Substitutions in a minibinder against a bacterial DUF192 domain-containing protein

Target: MQTTTLTTADGTLVCSSCLLAIRPWQRLRGLLGRSGLAAGEGMYFRPAGSIHMFFMRFAIDAIFLDRDLNVIDVERGLQPWKMASRRGAKVVIEVADGAAAGVQTGDRLVLGTIEG

Starting binder: NDEDEDVEEARYQSLFVLAILASVPGQKERLLRAMRANGAAPRRIRFVERLLANPEFLRLARSDPKDEERKYRRFRRRHPEIFQ

Predicted starting complex, target first:
């Protein structure tokens, strides 16, 4: 699975190793089966407008973005067995619980060089 | 409608994974309770319930993943009442 970095437009690092879930089966598996995310790990889901945490084993922060990667909103500490969505979202990025602390509505995110 | 079809196709692989996970005893009921607790529409809850109750769908979910799109479309054609 390809990876990239994720930063805010002003250069703040959000995710140093963000997995790209751009094929259908990558989006389906997501983070299922894992016991957690390491520091700097995340997963980028495109296309995606919603997220469910069914069968998940740990909480995450979910960043909801439009097609141009403008942050619509952040669902912080989304717990296992919960759902979340935001109107207009075309991309969802999942990062470790607390890792989106520097991300706010209206920020624009930037993907780095794709590795893999 | 093209967007609806794209969303439907992306979701079929998620539905197969959910069917496998929900096949563990007690997990189907847990999933349905979680959907209700999250405010999922009753018709969506019924859809998931009917789908997970269908033994053919579970069998397809456990089969070779290489043909998941074809498996889903065939199942949908044979079971239109589930997809109303």
């Amino acid at each position: 699975m390809q990876t990239t970095t994720l930063t805010t437009a002003d250069g703040t690092l959000v995710c140093s190793s963000c997995l790209l879930a751009i094929r259908p089966w990558q989006r389906l598996r997501g983070l299922l089966g894992r016991s957690g995310l390491a520091a700097g790990e995340g997963m980028y889901f495109r296309p995606a407008g919603s997220i469910h945490m069914f069968f998940m084993r740990f909480a995450i922060d979910a960043i909801f973005l439009d097609r141009d990667l403008n942050v619509i909103d952040v669902e912080r500490g989304l717990q296992p067995w919960k759902m979340a969505s935001r109107r207009g979202a075309k991309v969802v990025i999942e990062v470790a619980d607390g890792a989106a602390a520097g991300v706010q509505t209206g920020d624009r995110l930037v993907l780095g060089t794709i590795e893999g | 409608n093209d967007e609806d079809e794209d969303v439907e196709e992306a979701r079929y692989q998620s539905l197969f994974v959910l069917a496998i996970l929900a096949s563990v005893p007690g997990q189907k009921e847990r999933l349905l309770r979680a959907m209700r607790a999250n405010g999922a529409a009753p018709r969506r809850i019924r859809f998931v319930e009917r789908l997970l109750a269908n033994p053919e769908f579970l069998r397809l979910a456990r089969s070779d993943p290489k043909d998941e799109e074809r498996k889903y479309r065939r199942f949908r054609r044979r079971h239109p009442e589930i997809f109303q």

All structures and effects here come from computational prediction, and no binding has been measured.

Trial 1. Q27V and R30M change two residues in binder helix 2, which rest against target F55 and W81 respectively. The variant is predicted to bind more weakly than the baseline, the starting design. It has no reliable pose, so the loss cannot be traced to either substitution.

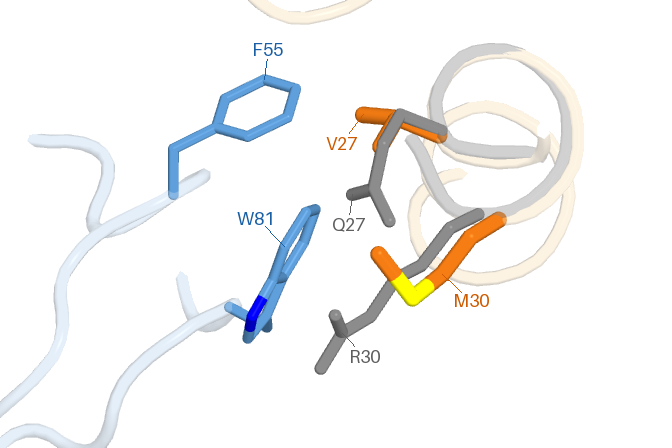
Q27V and R30M overlaid on the baseline pose near target F55 and W81, with old side chains gray, new ones orange and target residues blue. Each close-up shows one of several predicted models, with close polar atoms joined by dashes; only those that persist from model to model count as bonds in the text.

Trial 2. Q27W comes with N38E. Binder Q27 touches target F55, while N38 hydrogen-bonds to the backbone of target W81 and M83 and lies against K82 and M83. Computed binding goes down, and the placement is uncertain. Glutamate cannot donate a hydrogen bond as asparagine does, which may matter, though the bulky tryptophan could equally be responsible.

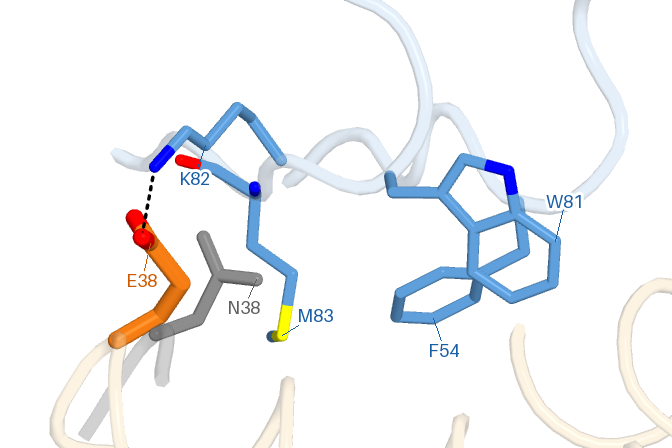
N38E beside target W81, K82 and M83.

Trial 3. R30V and A34W alter neighboring turns of helix 2, where R30 meets target W81 and A34 sits against F54 and W81. Predicted affinity is lower. No dependable pose emerges; tryptophan may crowd a space that suits alanine, but its effect is not isolated.

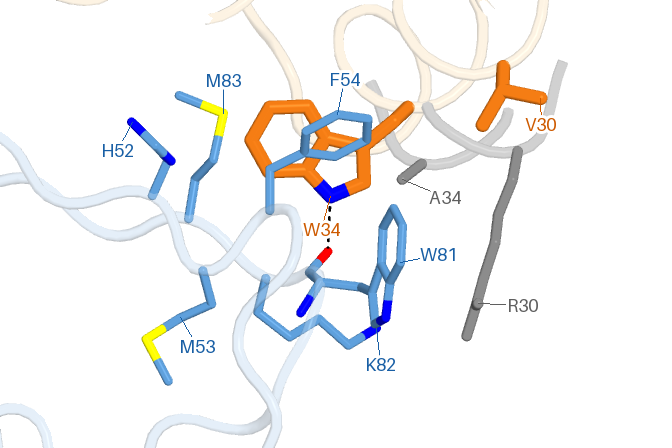
A34W and R30V near target F54 and W81.

Trial 4. L21Y in helix 1 is paired with L31H in helix 2. Both leucines contact target F55, and L31 also reaches F54. This is expected to be a weaker binder. The pose is unresolved, but more polar side chains plausibly suit these phenylalanines less well.

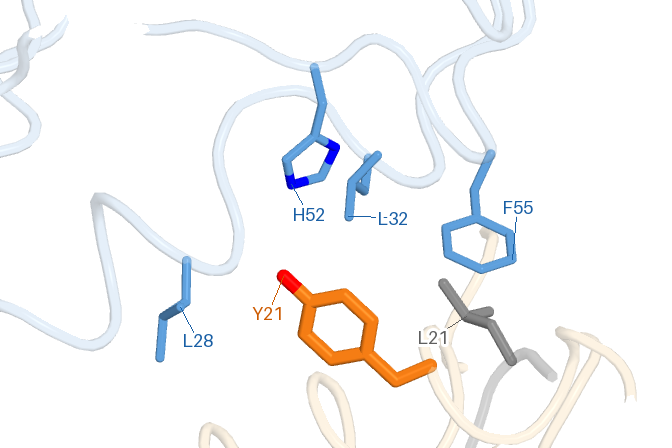
L21Y near target L28, L32, H52 and F55.

Trial 5. L21V shortens the binder leucine on target F55, and V48H changes a helix 3 residue with no consistent target contact. Computed binding falls, again without a trustworthy pose. Either less coverage of F55 or a disturbance within the binder could account for it.

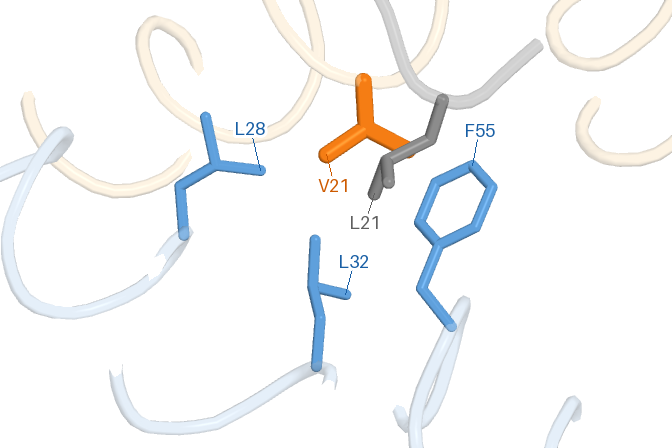
L21V near target L28, L32 and F55.

Trial 6. V17I enlarges a helix 1 residue that grazes target L32, and L31E replaces the leucine on target F54 and F55. The pair is predicted to bind more weakly. With no firm pose, a charge beside two aromatic rings is only a suspect, although both variants with a polar residue at 31 lose ground.

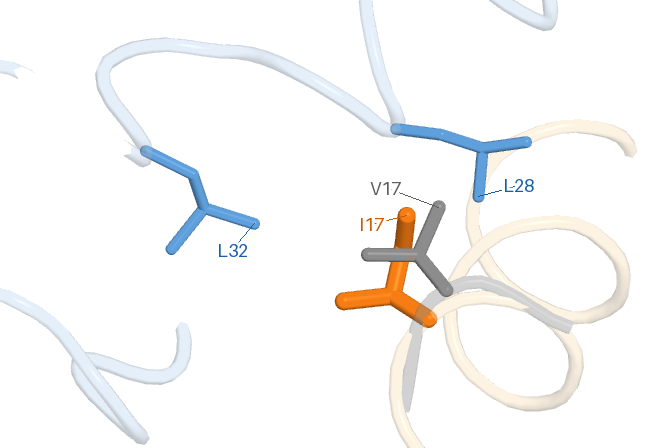
V17I overlaid on the baseline pose near target L28 and L32.

Trial 7. R30W alone replaces the binder arginine lying against target W81. Predicted affinity drops, and the binder is not placed with confidence. Offering an aromatic partner to W81 apparently does not make up for losing arginine's flexibility or charge.

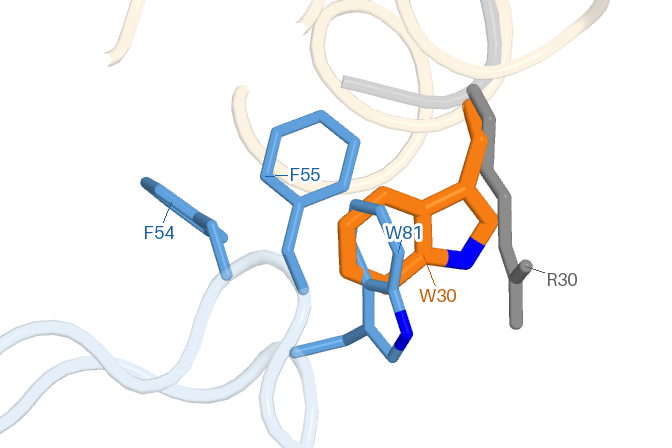
R30W overlaid on the baseline pose near target F54, F55 and W81.

Trial 8. E3D removes one methylene near the start of helix 1, where glutamate has no stable target contact. The variant is expected to be a much stronger binder and becomes the baseline. D3 forms a salt bridge with target R67 and lies against K90. Further along, binder S14 gains a hydrogen bond to target H52, V17 meets W25 and L21 meets L28, while Q13 leaves L28. The shorter acid probably anchors this end on a basic patch and helps the whole helix settle.

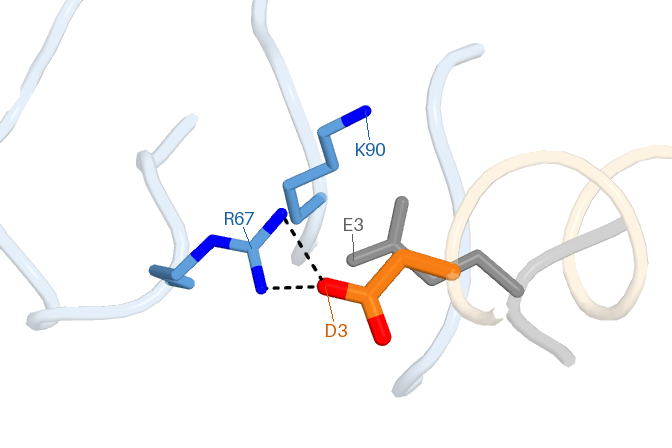
E3D beside target R67 and K90, with the old binder overlaid on the new pose.

Trial 9. A22K lengthens a helix 1 residue that only brushes target F55. Computed binding goes down sharply, and no convincing pose remains. A long, charged side chain may fit poorly at the edge of this hydrophobic patch.

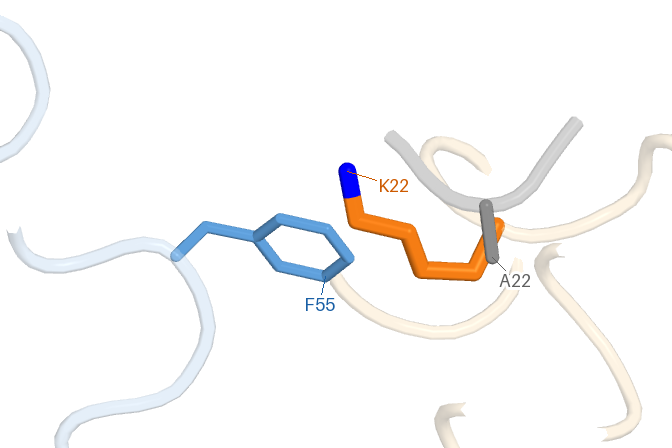
A22K near target F55.

Trial 10. D6E extends a helix 1 residue touching target P47, and V24L changes a binder loop residue with no regular target contact. Predicted affinity is higher, so both carry into the baseline. E6 still touches P47 and L24 still has no steady partner, leaving the gain unexplained by contacts. Glutamate generally favors helices more than aspartate does, but neither substitution can be credited alone.

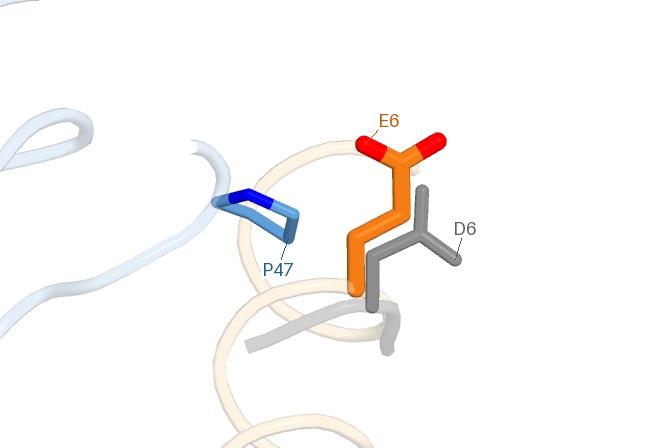
D6E beside target P47.

Trial 11. L18V trims a helix 1 leucine nestled against target H52, F54 and F55. The design is predicted to bind more weakly. Valine keeps all three partners, so the likely cost is looser packing or its poorer fit to a helix.

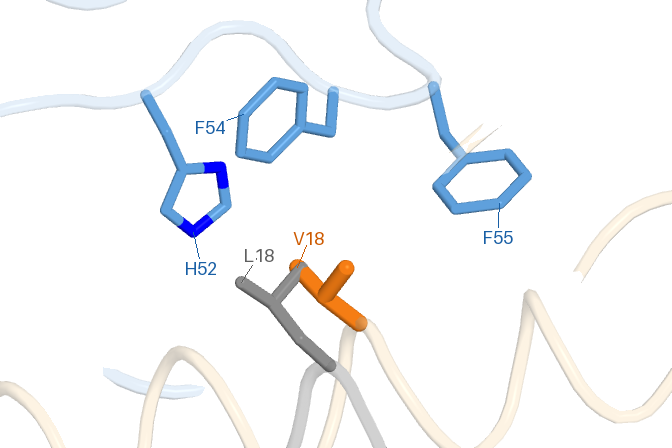
L18V against target H52, F54 and F55.

Trial 12. R30I substitutes the binder arginine on target W81. A much weaker binder is expected. Isoleucine still touches W81, but binder Q13 and S14 lose target P24, and L21 loses L28. Every hydrophobic replacement tried here, alone or paired, fares worse, suggesting that arginine's charged tip and flexible stem help seat the binder.

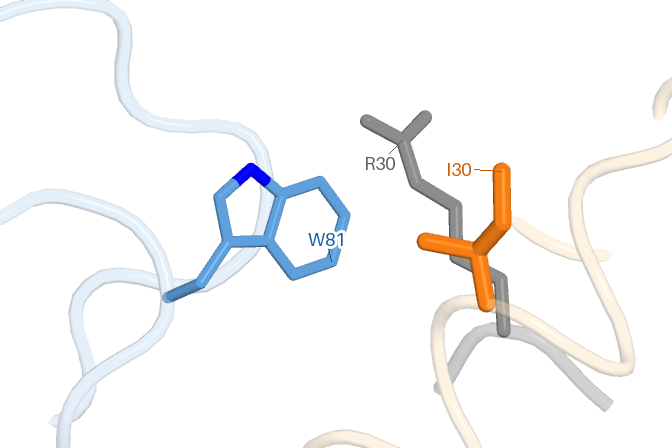
R30I against target W81.

Trial 13. R73A truncates a helix 5 residue that makes no lasting target contact. Computed binding falls steeply. Alanine makes none either, yet binder E68 loses its salt bridge to target R29 and S14 comes off P24. R73 may support the binder's fold, indirectly positioning residues that do reach the target.

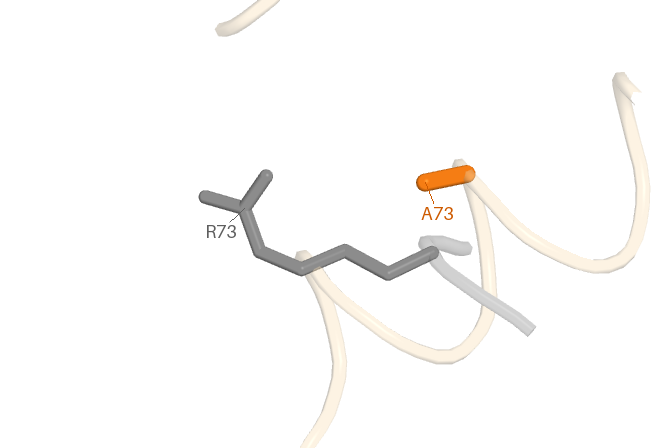
R73A, with the old binder overlaid on the new pose and no target residue close enough to draw.

Trial 14. L52T changes a binder residue in helix 3 with no persistent target contact. Predicted affinity is about the same, and the baseline stays. Threonine also stays off the target. Binder V7 picks up target K90 and E69 forms a salt bridge with R23, so added contacts need not mean tighter predicted binding.

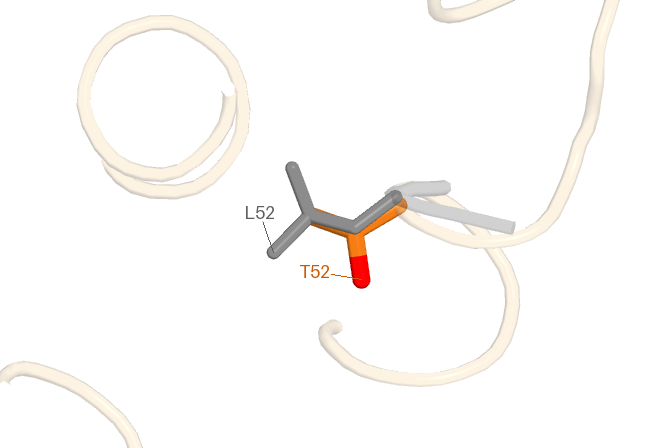
L52T, with no target residue close enough to draw.

Trial 15. Y72M replaces a helix 5 tyrosine resting on target W25. The variant is predicted to bind far more weakly. Methionine does not hold that contact, binder Q13 also loses W25, and the E68 salt bridge to target R29 disappears, although V7 gains K90. The aromatic ring probably helps organize the packing around W25.

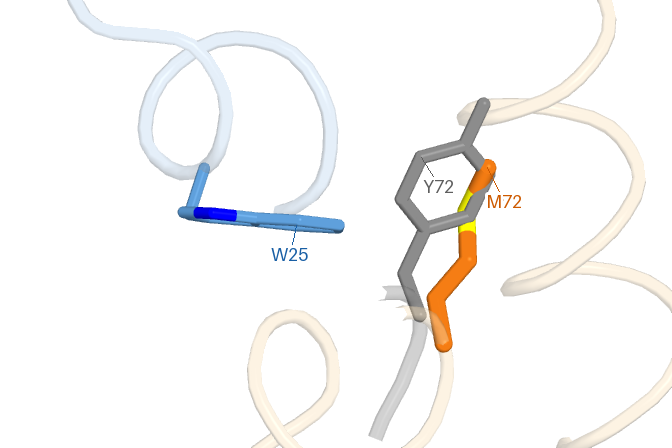
Y72M near target W25.

Trial 16. P55E and P65E replace binder prolines in helix 4 and a loop, neither in steady contact with the target. Predicted affinity is much lower. The glutamates find no partners either. Binder S14 gains target L28 but loses P24 and its hydrogen bond to H52, while Q13 loses W25. Lost backbone rigidity or added negative charge could be responsible, at either position.

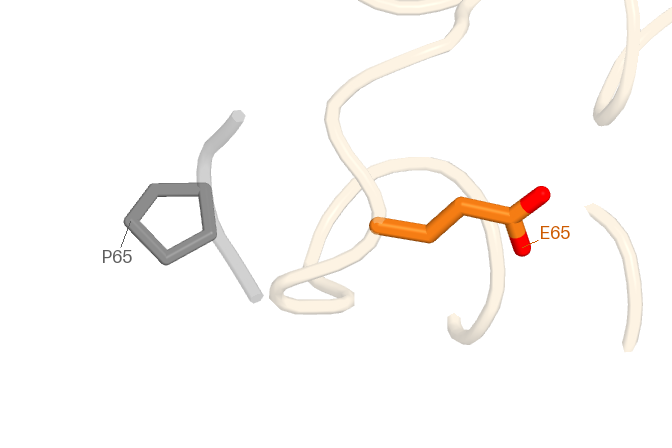
P65E, with the old binder overlaid on the new pose and no target residue close enough to draw.

The best design is the trial 10 baseline, carrying E3D, D6E and V24L. It has a confidently modelled interface and is predicted to bind far more tightly than the start.

Final binder: NDDDEEVEEARYQSLFVLAILASLPGQKERLLRAMRANGAAPRRIRFVERLLANPEFLRLARSDPKDEERKYRRFRRRHPEIFQ

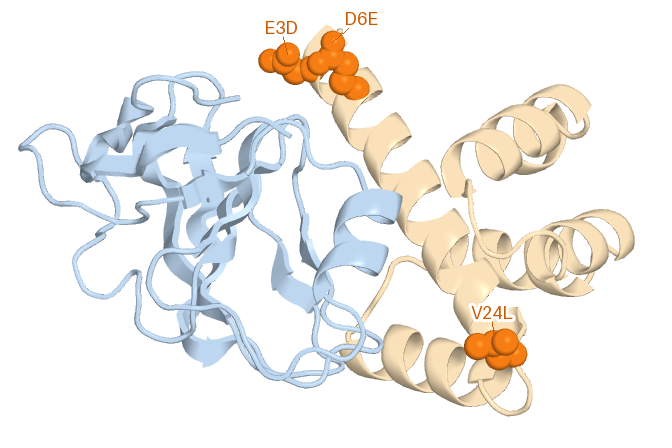
The final complex, with the target pale blue, the binder pale orange and side chains that differ from the start as orange spheres.

The predictions favor a binder that covers the target's exposed hydrophobic residues and adds acids at its basic sites. In helix 1, aspartate at 3 pairs with target R67, D4 pairs with K90, and E6, V7 and A10 cover P47. A small hydroxyl side chain at 14 reaches target H52, while aliphatic V17, L18 and L21 span P24, W25, L28, F54 and F55, with leucine preferred to valine at 18.

In helix 2, arginine is favored at 30, against target W81. Binder Q27, L31, A34 and M35 cover target F54 and F55, and the N38 amide bonds to the target backbone, though substitutions among these residues were tried only in pairs. Helix 5 benefits from tyrosine at 72 on target W25, with acidic E68 beside R29.

The predictions argue against hydrophobic replacements for binder R30, lysine at 22 and, less certainly, polar residues at 31 or bulk at 34. They also favor keeping R73 and the proline pair at 55 and 65, which appear to matter without steadily touching the target.